Side-chain changes in a minibinder directed at a DUF6922 protein

The target was a DUF6922 domain-containing protein from the Parcubacteria group, and the sequence used may represent a single domain of it.

Target sequence: MQKLPQIFKSILWAHDFDKCDPEKMKKTIIIQALSYGTLDHWNWIRSFYGDAEITNILSSVPMTEIRSKTRALIETIFNFNDWNYAPRGSK

The starting design was a helical minibinder of 67 residues: SELQEARKIVREGLKDPEAGRHIDSILFKGMMGEMTREEAAKTIAEIKVFSPKLKKAVLIVFNNIIQ

The site on the target was largely helical and drew on two stretches of the chain, Y36 to R46 and K69 to N79, with G37, T38 and N79 lying in loops. Helix 1 of the binder lay against target E75, T76 and N79, helix 2 spanned the surface from L39 and W42 to L73, and helix 4 met A72, L73 and T76. All structures and binding effects described here were computed, and none was measured. Each variant carried one change and was compared with its parent, the best design up to that point.

The first change was D24I, in binder helix 2, where the aspartate had rested against target L39. The variant was predicted to bind the target worse and was set aside. Isoleucine still touched L39, but binder R7 and R11 no longer packed against target T76, and R7 lost its hydrogen bond to it. The branched side chain may have shifted the binder without gaining anything in return.

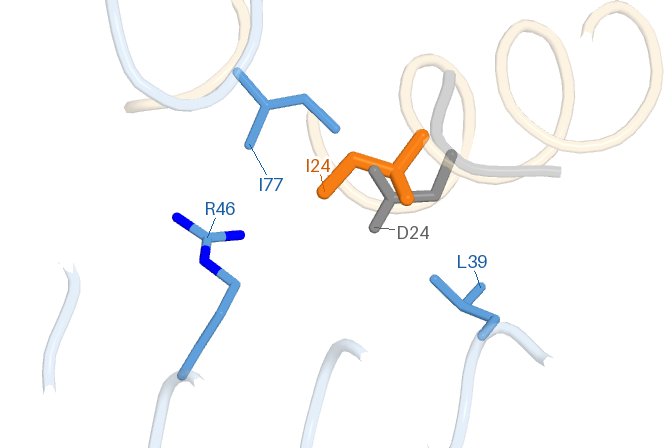
D24I with target L39, R46 and I77, showing the old side chain in gray, the new one in orange and the target residues in blue. Dashes in these pictures mark polar contacts in a single prediction; the text counts only contacts that most of the models share.

L14F replaced a helix 1 leucine that only grazed target I77. With this change the modelled complex was weaker, and the parent was retained. Phenylalanine did settle against I77, so the contacts did not explain the loss.

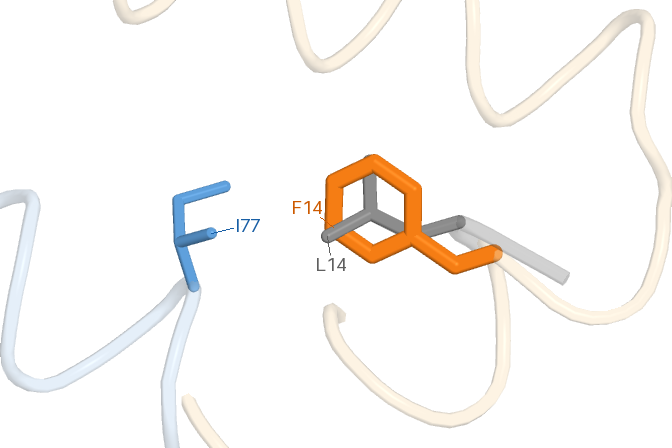
L14F beside target I77.

M31I altered a helix 2 methionine that lay among target W42, K69, T70 and L73. In the predictions, it appeared to compromise binding severely and was dropped. No reliable pose emerged. Isoleucine is shorter than methionine and branches next to the backbone, so it probably could not reach across the same surface.

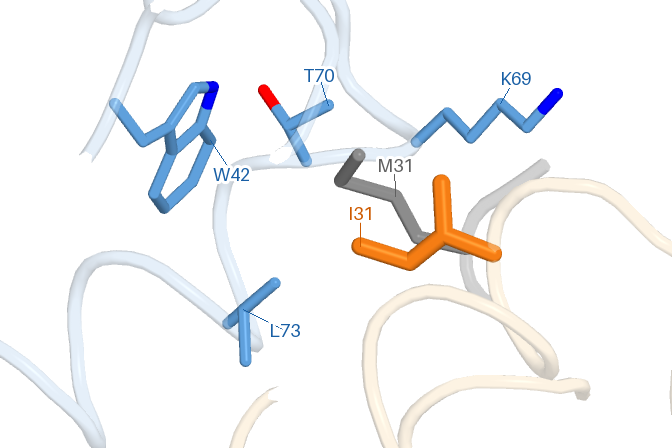
M31I with target W42, K69, T70 and L73.

In helix 1, R11T replaced an arginine that packed against target T76 and N79 and formed a hydrogen bond with the latter. The variant was predicted to bind far worse and was discarded. The binder could not be placed with confidence, perhaps because threonine was too short to supply the arginine's contacts.

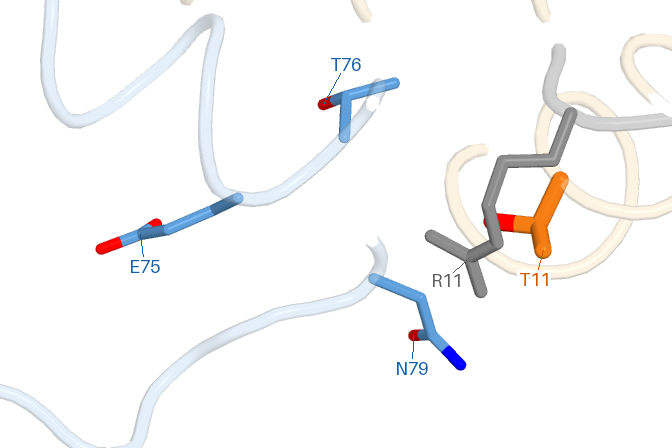
R11T near target E75, T76 and N79.

R11H exchanged the same arginine, the partner of target T76 and N79, for histidine. The computed complex was weaker, and arginine stayed. Histidine touched N79 and formed a hydrogen bond with the T76 backbone, but the bond to N79 was gone, and binder R7 lost its hold on T76. The compact ring seemed to be only a partial substitute.

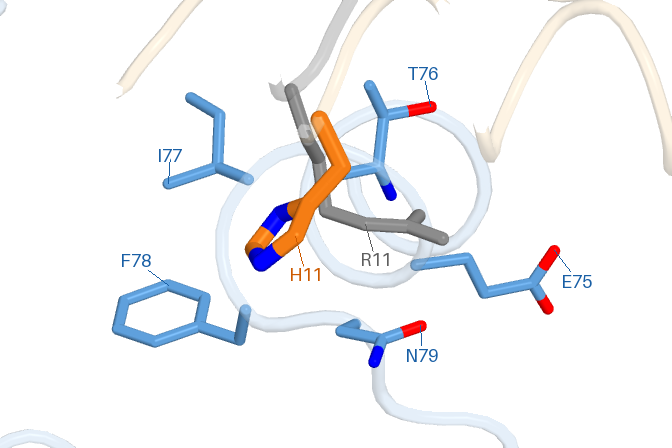
R11H with the target stretch from E75 to N79.

M31Y placed an aromatic ring where the helix 2 methionine had met target W42, K69, T70 and L73. The calculations indicated a large loss of binding, and the change was not kept. Tyrosine formed hydrogen bonds with target R67 and T70 and, through its backbone, with K69, and it still packed against K69, T70 and L73. However, it lost W42, while binder R7 lost its packing against target E75 and its contacts with T76. The new polar bonds apparently did not repay the disturbed packing.

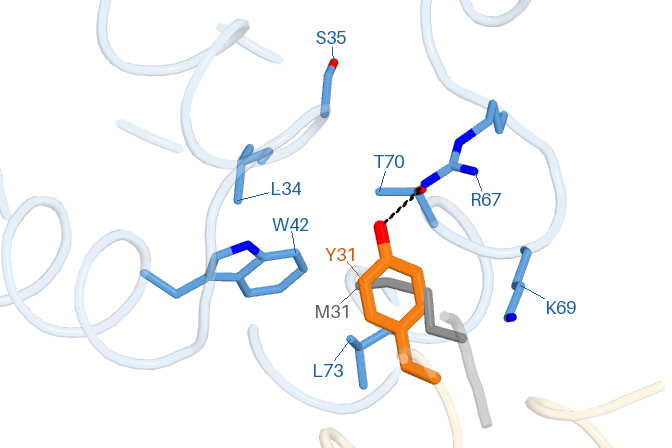
M31Y among target residues including W42, R67, K69, T70 and L73.

M32R changed the next methionine along helix 2, which had no consistent contact with the target. The variant was predicted to bind better and became the parent. Arginine formed a hydrogen bond with the backbone of target G37. Its long side chain ends in donors that methionine lacks, which probably let it engage this loop while the existing contacts stayed in place.

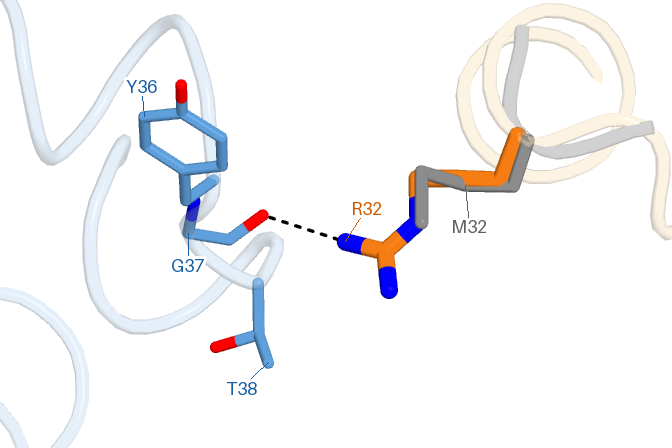
M32R beside target Y36, G37 and T38.

On this parent, R11E reversed the charge of the helix 1 residue that contacted target T76 and N79. With glutamate introduced, the modelled complex was much weaker, and the change was rejected. There was no dependable pose to inspect. Glutamate is shorter than arginine and lacks its hydrogen-bond donors, and it may also have been repelled by target E75.

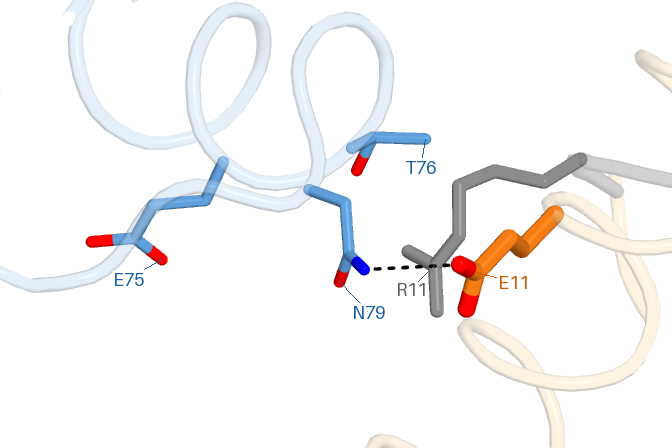
R11E near target E75, T76 and N79.

I65G removed the helix 4 side chain that lay against target A72 and L73. By prediction, this compromised binding greatly, so isoleucine remained. Again the pose was uncertain. Glycine offers no side chain to cover these nonpolar residues and tends to destabilize helices, and either effect could have contributed.

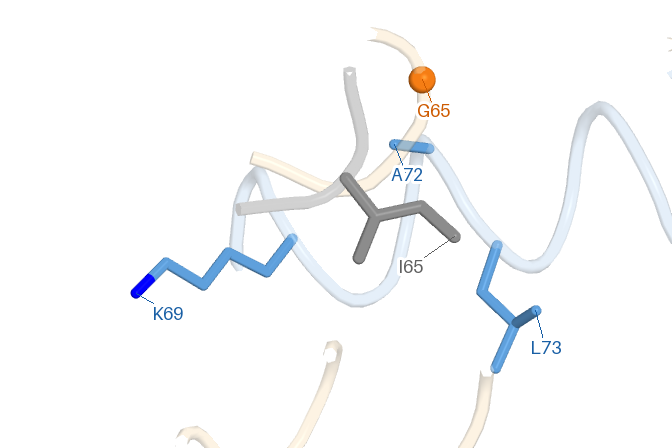
I65G laid onto the parent's pose, with target K69, A72 and L73.

D24Y put tyrosine in place of the helix 2 aspartate that touched target L39. The variant was predicted to bind the target better, and it became the parent, carrying both Y24 and R32. Tyrosine kept L39, reached target I77 and formed a hydrogen bond with target R46. Elsewhere, binder R11 gained a bond to the backbone of target T76, and binder F28 exchanged target T38 for L73. Since isoleucine had fared poorly here, the benefit probably came from the reach of the ring and its polar tip more than from hydrophobicity alone.

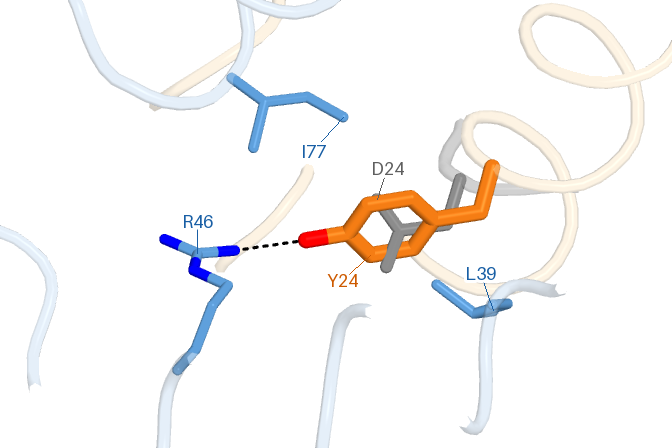
D24Y with target L39, R46 and I77.

I65Y enlarged the helix 4 residue that covered target A72 and L73. The computed complex was far weaker, and the parent stood. Tyrosine retained A72 but lost L73, while binder F28 regained target T38. The rigid ring was probably too bulky to sit where isoleucine had.

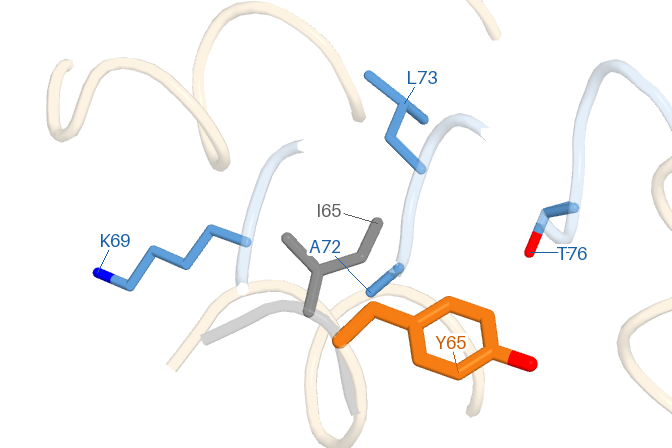
I65Y with target K69, A72, L73 and T76.

A19K added a positive charge at a helix 2 position that made no lasting contact with the target. It appeared neutral in the predictions and was not carried forward. Lysine found no steady partner either, consistent with a position outside the interface.

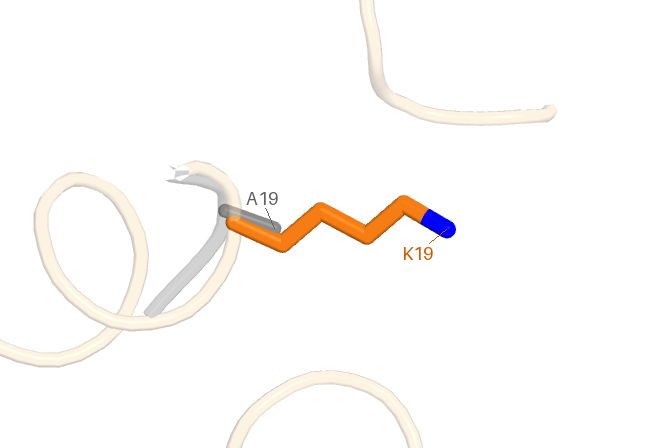
A19K, with no target residue close enough to be drawn.

M31Y was then made in the parent carrying Y24 and R32, where the methionine still contacted target W42, K69, T70 and L73. The variant was predicted to bind worse, and methionine was kept. Tyrosine packed against K69, T70 and L73 and formed hydrogen bonds with T70 and the backbones of target L34 and S35. Binder R11 and R32 gained bonds to the backbones of target E75 and Y36, respectively, and binder F28 touched target T38. The penalty was smaller than before, but W42 was lost in both backgrounds, suggesting that methionine's fit against it mattered more than added hydrogen bonds.

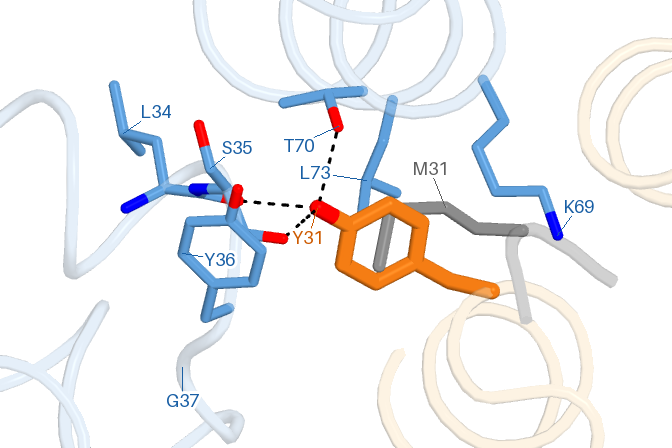
M31Y among target residues including L34, S35, K69, T70 and L73.

R32D replaced the helix 2 arginine that bonded to the backbone of target G37. When aspartate was introduced, the predicted complex was much weaker, so arginine stayed. Aspartate lost that bond and only brushed target K69, although binder F28 picked up target T38. A short carboxylate cannot donate a hydrogen bond to a backbone carbonyl, and its charge may have been unfavorable beside this loop.

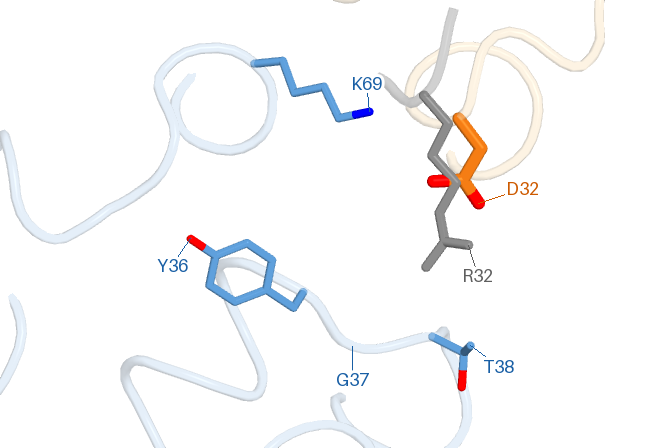
R32D with target Y36, G37, T38 and K69.

R11L substituted leucine for the helix 1 arginine, which now packed against target T76 and N79 and bonded to both N79 and the T76 backbone. In the calculations it appeared to compromise binding, and it was set aside. Leucine kept only the packing against N79. As with the other replacements here, the likely shortfall was the lack of arginine's combined length and hydrogen bonding.

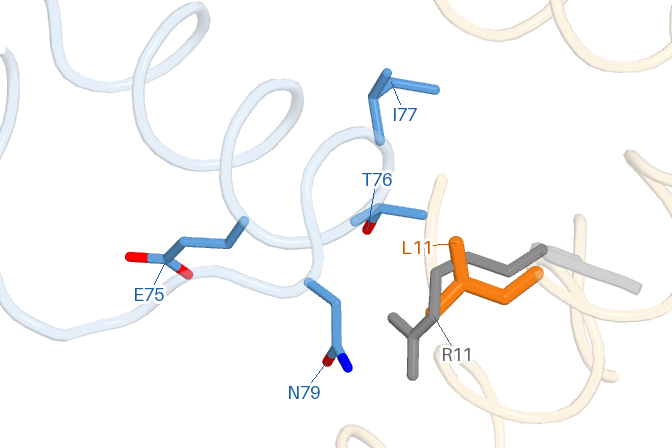
R11L near target E75, T76, I77 and N79.

I65M exchanged the helix 4 isoleucine on target A72 and L73 for an unbranched side chain. The variant was predicted to bind about as well, and the parent was retained. Methionine kept A72 and touched target K69 in place of L73. Tyrosine had also lost L73 but fared far worse, which suggested that a flexible nonpolar residue of moderate size could find compensating contacts.

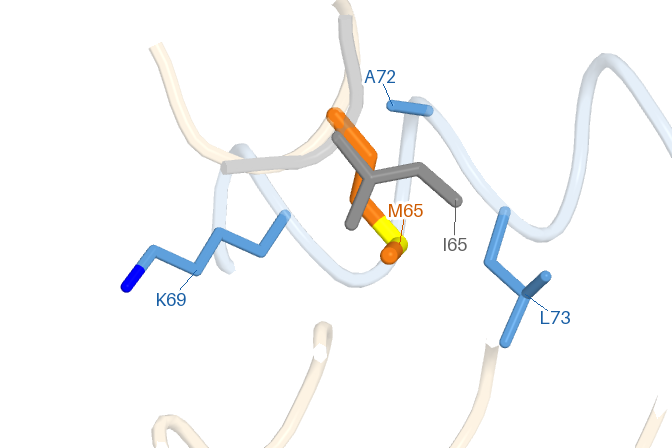
I65M with target K69, A72 and L73.

The best design overall combined D24Y and M32R. It was predicted to bind far better than the starting design, and its interface was modelled with confidence.

Final sequence: SELQEARKIVREGLKDPEAGRHIYSILFKGMRGEMTREEAAKTIAEIKVFSPKLKKAVLIVFNNIIQ

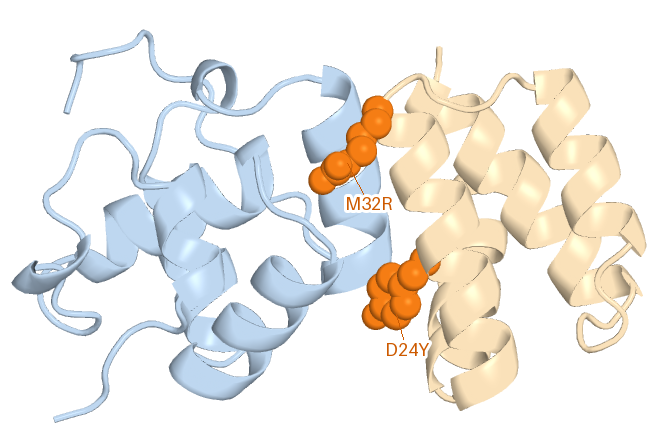
The whole final complex, with the target in pale blue, the binder in pale orange and the side chains changed by D24Y and M32R as orange spheres.

Taken together, the predictions favored a binder whose helix 2 laid nonpolar side chains, L27, F28 and M31, across target L39, W42 and L73. Methionine suited position 31 better than a branched or an aromatic replacement. Around this core, the preferred residues were tyrosine at 24, which reached target I77 and R46, and arginine at 32, which donated a hydrogen bond to the target loop at G37. On helix 1, arginine at 11 outperformed every alternative tried against target T76 and N79, and on helix 4, position 65 called for a medium-sized nonpolar residue such as isoleucine or methionine.

The final model also included a salt bridge from binder R7 to target E75, packing of binder R7, V10 and V61 around target T76, and a backbone hydrogen bond from binder I66 to target K69, although these positions, like 27 and 28, were never varied. The predictions disfavored acidic residues at 11 and 32, shorter side chains at 11, isoleucine at 24 and 31, glycine at 65, and aromatic rings at 14, 31 and 65. New hydrogen bonds appeared to help when the packing against target W42, L73 and T76 was preserved.